The target was lachrymatory-factor synthase.

Target sequence: MATQQLESKWEGKFIANLKHPKAEQVWPLLEDFCNFHHWLPNIDACHQMNSDNKDEIIRYCASSTKPPSSSDDGEAIVKWCHEKLLTVDKIERCLSYEVLDNNIGIKSYVSTLKVLSSDGNDESRCQIEWLFVADPIDGLTLELFSGYVDSSHKAWLKILRKL

Starting minibinder sequence: NIRYSGTGKVPSAKVSASEKLDDDVTIEVELSIRSEDGDQEKAIKELEEALEALKKFPNVSIEEVELDLPFKLKN

Every structure and every change in binding described here was predicted by computation, and none was measured.

## Mutant 1: R34K, K56I

Judged against the starting design, which served as the first parent, the R34K/K56I mutant's predicted hold on the target was neither firmer nor looser. In the binder's third strand, K34 kept the arginine's backbone hydrogen bond to target K9 and its salt bridge to target E11. In the binder's helix, I56 gave up a salt bridge to target E143 and lay against target G147 instead, suggesting that this bridge was dispensable. The parent was kept, as it was whenever a mutant failed to improve on it.

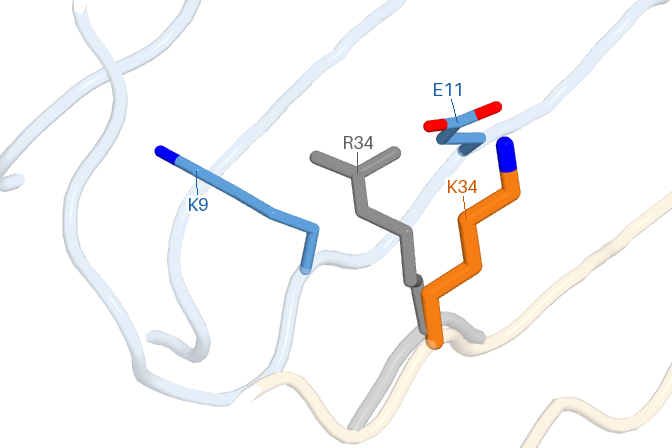
R34K beside target K9 and E11, with the old side chain in gray, the new one in orange and target residues in blue. In every panel, a dashed line is a polar contact in that particular model; the text goes by what most predictions agree on, which may be fewer bonds.

## Mutant 2: D24S, I27P

The predicted effect of D24S and I27P on binding was a large reduction from the parent. Binder D24 had tied a loop to target K19, H20 and R161, while I27, in the third strand, had rested on target K154 and L157. The mutant could not be placed reliably on the target. Proline lacks an amide hydrogen and may have disrupted the strand, but its effect could not be separated from the loss of the aspartate.

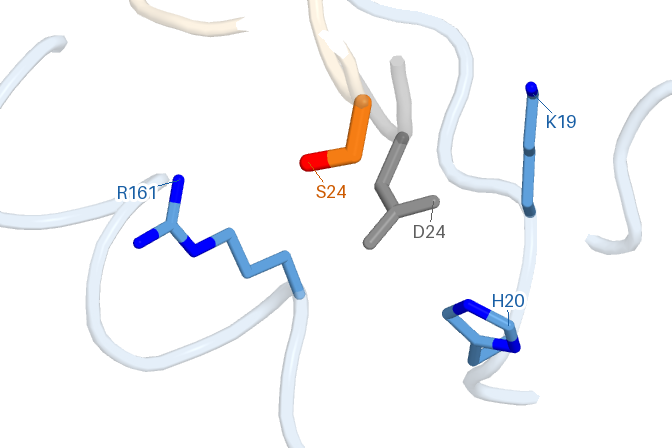
D24S with target K19, H20 and R161.

## Mutant 3: E28D, E30M, L31F, R34P

After E28D, E30M, L31F and R34P, the binder showed a loss in computed affinity relative to the parent. Binder residues 28, 30 and 34 had paired through their backbones with target I15, K13 and K9, joining the two proteins strand to strand, and binder L31 had touched target S146. No dependable model of the new complex emerged, so disturbed strand pairing remained only a plausible cause.

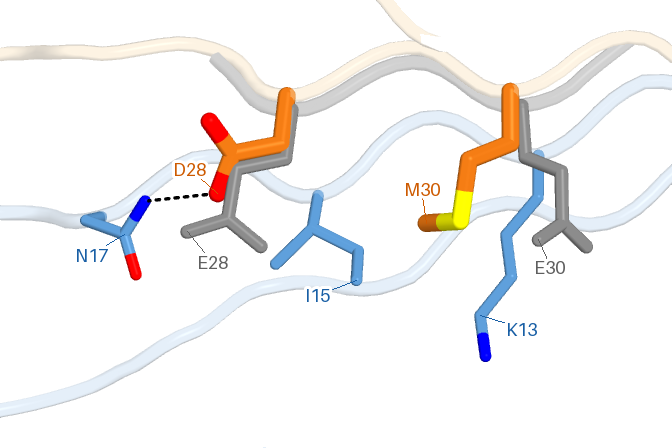
E28D and E30M with target K13, I15 and N17.

## Mutant 4: L47I

Introduced into the parent, L47I produced no net change in predicted binding. Neither side chain at this helix position made a lasting contact with the target. Binder A50 lost touch with target L142, and binder K56 lost its salt bridge to target E143, without evident cost.

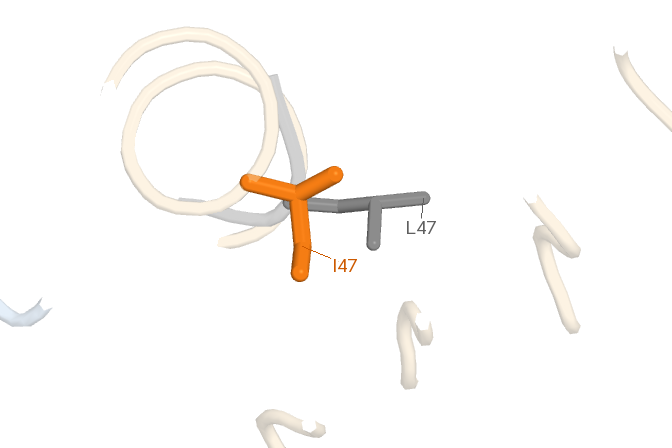
L47I, with no target residue near enough to be drawn.

## Mutant 5: F57K

The F57K mutant's modelled hold on the target was firmer than the parent's. The phenylalanine, in a binder loop, had only grazed D150 and K154 on the target's helix. Lysine formed a salt bridge with that aspartate, which probably outweighed the nearby positive charge of target K154. Binder L31 also reached target F14, while the bridge from binder K56 to target E143 lapsed. This mutant became the parent.

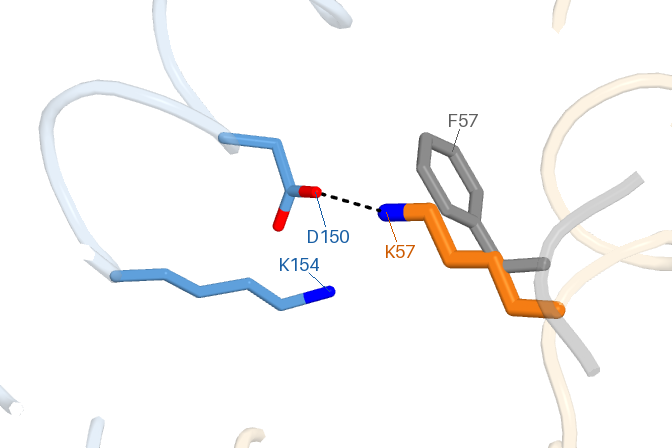
F57K with target D150 and K154.

## Mutant 6: I27M, V29K, E30Y, V60G

The computed effect of I27M, V29K, E30Y and V60G on binding, judged against the parent, was neutral. Binder M27 lay on target F14 instead of K154 and L157, binder Y30 leaned on target K13, and position 60 stayed out of the interface. The new K29 formed a salt bridge with target D150 as binder K57 lost its own. One lysine seemed to have stood in for the other, although gains and losses among the substitutions could also have cancelled.

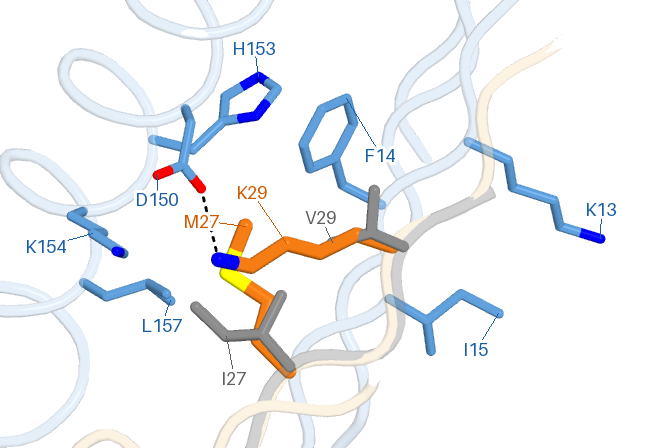
I27M and V29K with target residues including F14, D150, K154 and L157.

## Mutant 7: E28W, A50G

After E28W and A50G, the binder's predicted affinity fell below the parent's. Binder W28 kept its backbone pairing with target I15 and lay against that residue, but lacked the glutamate's hydrogen bond to target N17. G50 lost the alanine's contact with target L142, and glycine also tends to destabilize helices. Either substitution could have been responsible.

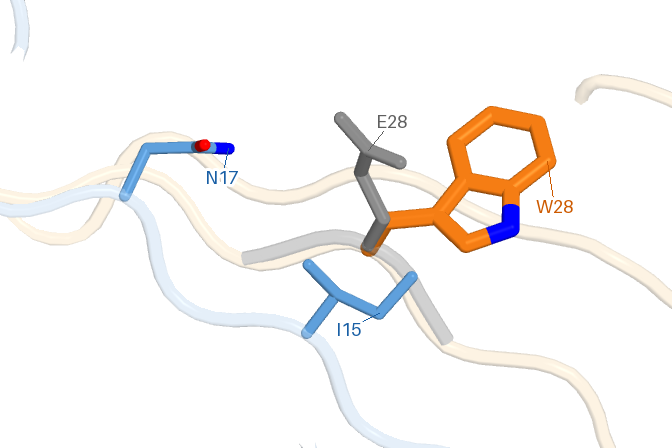
E28W with target I15 and N17.

## Mutant 8: E19A, D22Y

Introduced into the parent, E19A and D22Y left modelled binding essentially unchanged. Both removed salt bridges from the binder's second strand: A19 no longer reached target K154, and Y22 rested against target R161 without pairing with its charge. Binder I27 also drew away from target K154 and L157. Either the lost contacts contributed little, or new ones, such as that of binder L54 with target D150, made up for them.

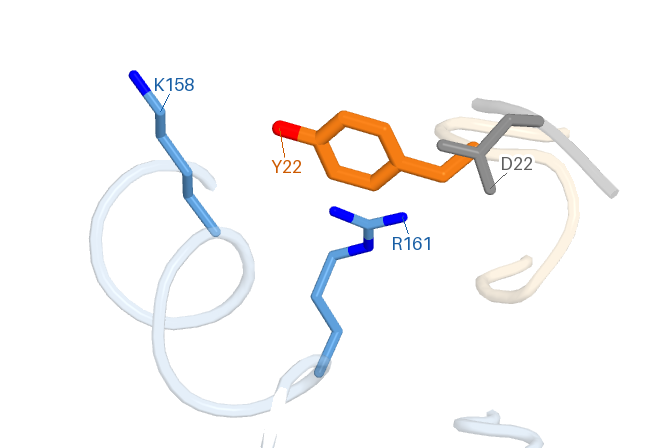
D22Y with target K158 and R161.

## Mutant 9: E28Q, E49Q

Judged against the parent, the E28Q/E49Q mutant was predicted to hold the target more firmly. E49, in the binder's helix, had placed a negative charge near target E143, whereas neutral Q49 merely brushed target T141 and E143. Binder Q28 kept its backbone pairing with target I15 but lost the hydrogen bond to target N17. Relief of repulsion was a reasonable explanation in this parent, though neither substitution was tested alone. Both were carried forward.

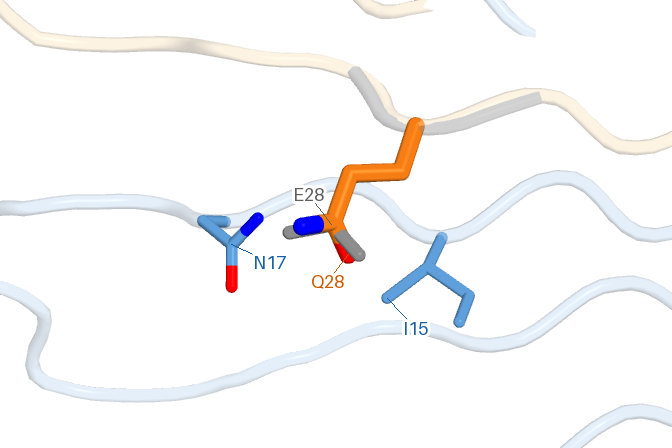
E28Q with target I15 and N17.

## Mutant 10: D37N

The effect of D37N on predicted binding was neutral relative to the parent. The aspartate, in a binder loop, had sat near the like charge of target E7, and the asparagine made only glancing contact with target L6. Removing a repulsion brought no evident benefit here, perhaps because charges on loops can move apart and be screened by water.

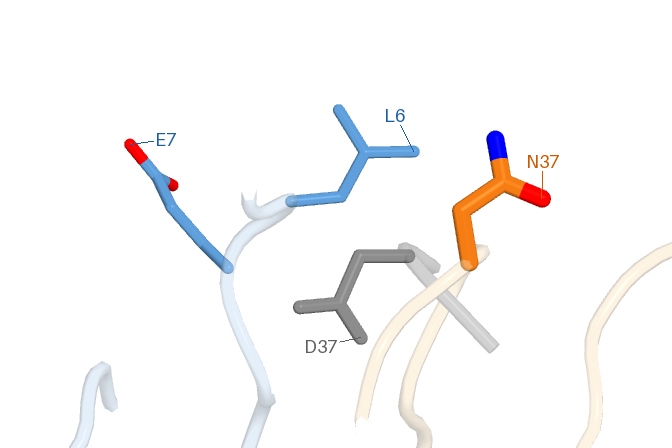
D37N with target L6 and E7.

## Mutant 11: L21V, Q28S, R34K, K57N

After L21V, Q28S, R34K and K57N, the binder showed a loss in expected affinity relative to the parent. Binder S28 and K34 preserved the strand pairing, and K34 still formed a salt bridge with target E11. The shorter V21, however, scarcely reached target K154, and N57 gave up the bridge to target D150. That last loss fitted the earlier benefit of F57K, but could not be singled out as the cause.

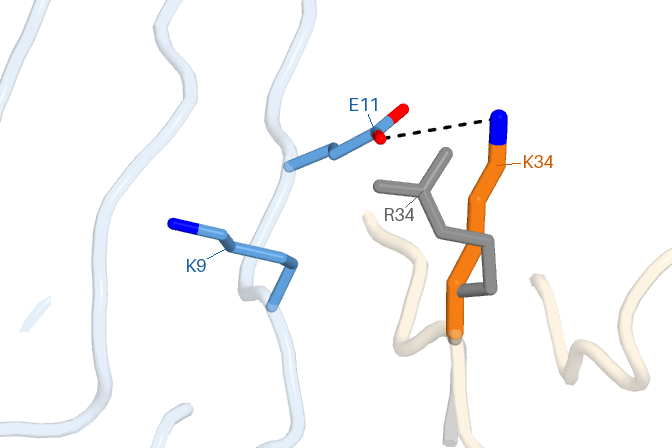
R34K with target K9 and E11.

## Mutant 12: D22E, E30D, S32N, R34G

Introduced into the parent, D22E, E30D, S32N and R34G produced a loss in computed binding. Binder D30 and N32 stayed paired with the target's strand, while E22 touched target R161 without the former salt bridge. G34 lost both the backbone pairing with target K9 and the bridge to target E11, making a backbone hydrogen bond to target S8 instead. A looser strand end and the missing charge pairs may all have contributed.

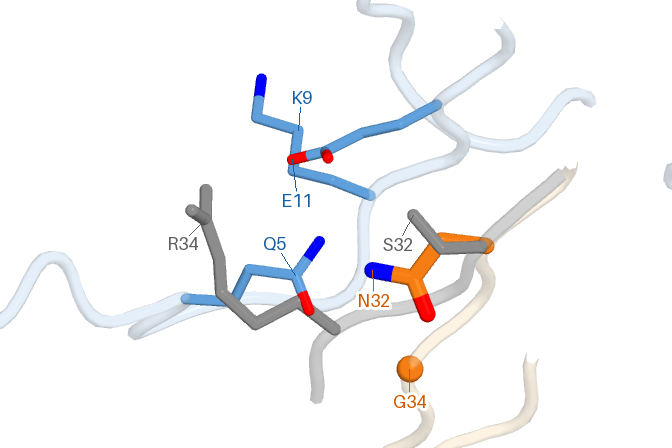
R34G and S32N with target Q5, K9 and E11.

## Mutant 13: L31I

The L31I mutant's predicted hold on the target was looser than the parent's. From the binder's third strand, leucine had touched target F14 and S146, whereas isoleucine touched target F14 and L142. The two side chains are equal in size, but isoleucine branches closer to the backbone, and that shape apparently fitted less well among the neighbours present in this parent.

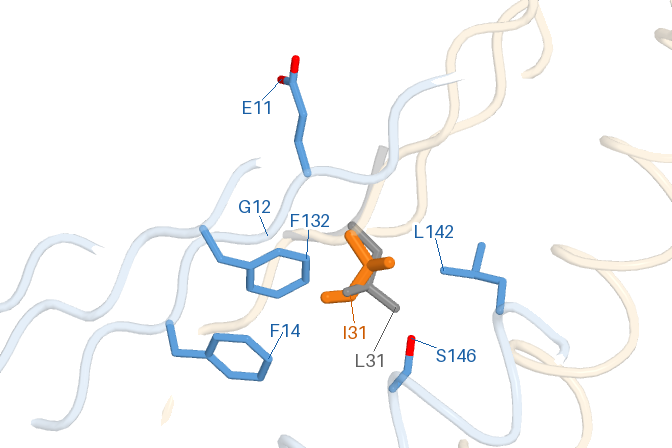
L31I with target residues including F14, F132, L142 and S146.

## Mutant 14: I27M, A53V

The modelled effect of I27M and A53V on binding, judged against the parent, was a reduction. Binder I27 had fitted among target A16, K154 and L157; methionine kept the lysine contact but exchanged the others for target F14. V53 rested on target E143 as alanine had. Binder L31 and A50 also parted from target F14 and L142, respectively, suggesting poorer nonpolar packing that either substitution might have caused.

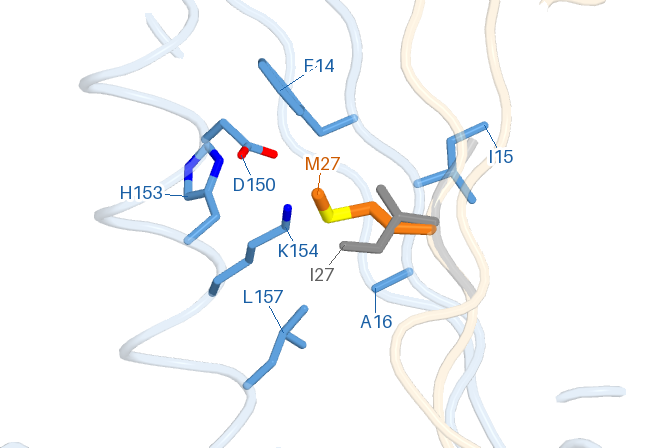
I27M with target residues including F14, A16, K154 and L157.

## Mutant 15: A50V

After A50V, the binder showed a gain in predicted affinity over the parent. Valine met the same target residues as alanine, L142 and E143, and its additional methyl groups probably filled the space between the binder and target helices more completely. Binder L31 also gained contact with target F132, and binder E36 with target E7. This mutant became the parent.

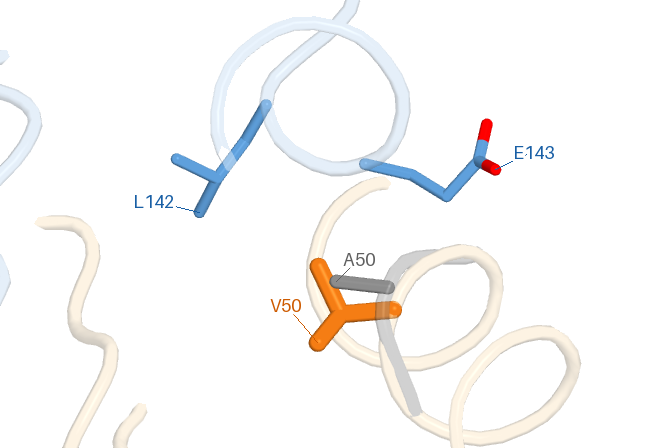
A50V with target L142 and E143.

## Mutant 16: V50N

Introduced into the new parent, V50N produced a large loss in predicted binding. Asparagine still touched target L142 and E143, and even made a hydrogen bond to the backbone of the latter. Binder E46, however, lost its hydrogen bond to the backbone of target L142, and binder L31 left target F132. The site appeared to prefer a nonpolar group, the new bond failing to repay the cost of taking an amide out of water.

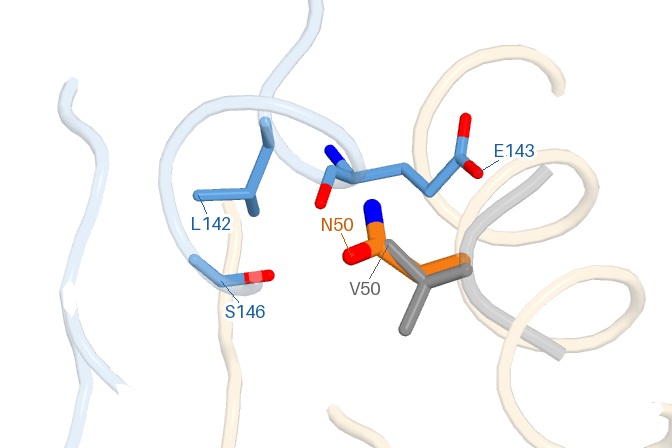
V50N with target L142, E143 and S146.

## Mutant 17: L21D, V25I, S32M, R34Q

Judged against the parent, the mutant carrying L21D, V25I, S32M and R34Q had a looser computed hold on the target. Binder I25 added contact with target L157, and M32 with target E11. Against this, D21 lost the leucine's faint contact with target K154, Q34 reduced the salt bridge with target E11 to a hydrogen bond, and binder L31 slipped from target F14 and F132. The added packing apparently did not offset these losses, though no single substitution could be blamed.

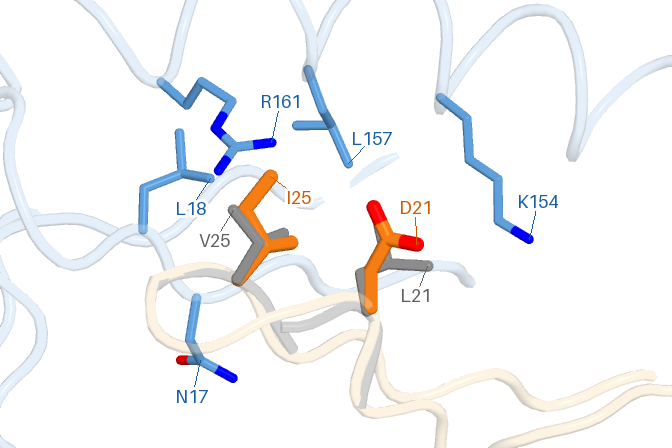
V25I and L21D with target N17, L18, K154, L157 and R161.

## Mutant 18: Q28E, L31I, L47I, Q49E

The predicted effect of Q28E, L31I, L47I and Q49E on binding was an improvement over the parent. Binder E28 regained its hydrogen bond to target N17, and E49 lay on target E143 as the glutamine had. I31 now touched target F14, L142 and S146 together, while binder I47 grazed target L142 and binder E46 settled against it.

Earlier predictions had not pointed this way: L31I alone had been unfavorable, L47I neutral, and the glutamines better than the glutamates now restored. Binder V50, acquired since, or the pairing of the isoleucines may have changed the fit around target L142, but the contacts did not settle the matter. All four substitutions were carried forward.

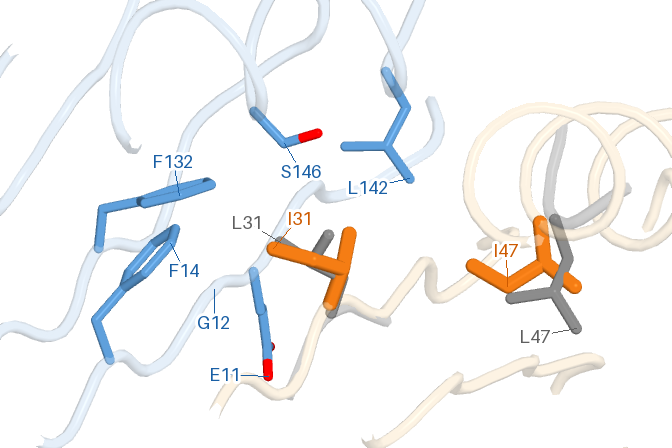
L31I and L47I with target residues including F14, F132, L142 and S146.

## Mutant 19: E19Y

After E19Y, the binder's computed affinity was on a par with the parent's. In the second strand, glutamate had formed a salt bridge with target K154 while lying near the like charge of target D150. Tyrosine shed both the attraction and the repulsion and made a hydrogen bond to that aspartate, apparently an even exchange. The parent was retained.

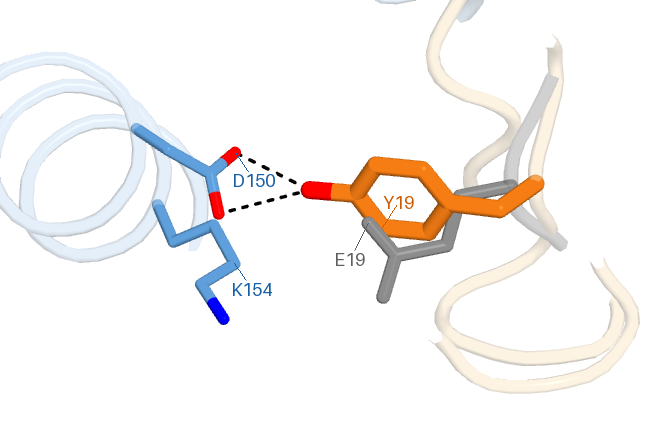
E19Y with target D150 and K154.

## The final design and the target's preferences

Mutant 18 was the best design overall, with predicted binding far better than that of the starting design. It differed from the start by L31I, L47I, A50V and F57K, and its interface was modelled with confidence.

Final sequence: NIRYSGTGKVPSAKVSASEKLDDDVTIEVEISIRSEDGDQEKAIKEIEEVLEALKKKPNVSIEEVELDLPFKLKN

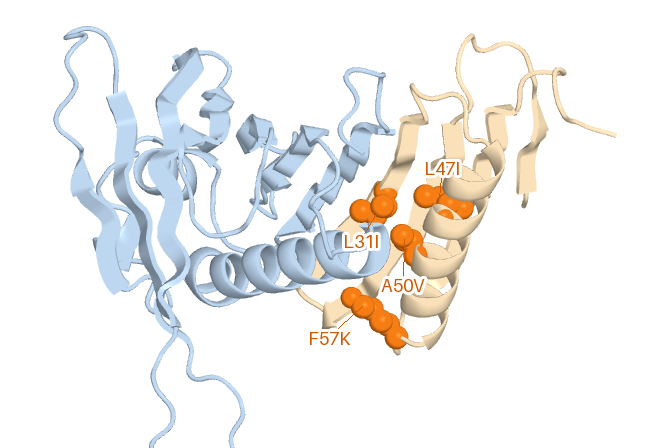
The whole final complex, with the target in pale blue, the binder in pale orange and the side chains that differ from the start as orange spheres.

The predictions favored a binder that paired its backbone along the target's strand, from binder D24 opposite target K19 to binder R34 opposite target K9. Nonpolar side chains at binder positions 25, 27, 29, 31 and 33 covered the adjoining surface, including target F14, L18, L142 and L157. Charged residues flanked this stretch, with D24 meeting target R161 and arginine or lysine at position 34 meeting target E11.

The clearest preferences, each isolated by a single substitution, were for a compact nonpolar valine at binder position 50, against target L142 and E143, and for a lysine at position 57, within reach of target D150. Isoleucine at position 31 was favored only in the company of binder E28, I47, E49 and V50, so this region was best judged as a unit. Binder positions 19, 37 and 56 tolerated the substitutions tried.

The predictions argued most directly against a polar amide at binder position 50. On the less certain evidence of combined substitutions, they also disfavored proline in the pairing strand, glycine at position 34 or 50, and leaving target E11 or D150 without a positively charged partner.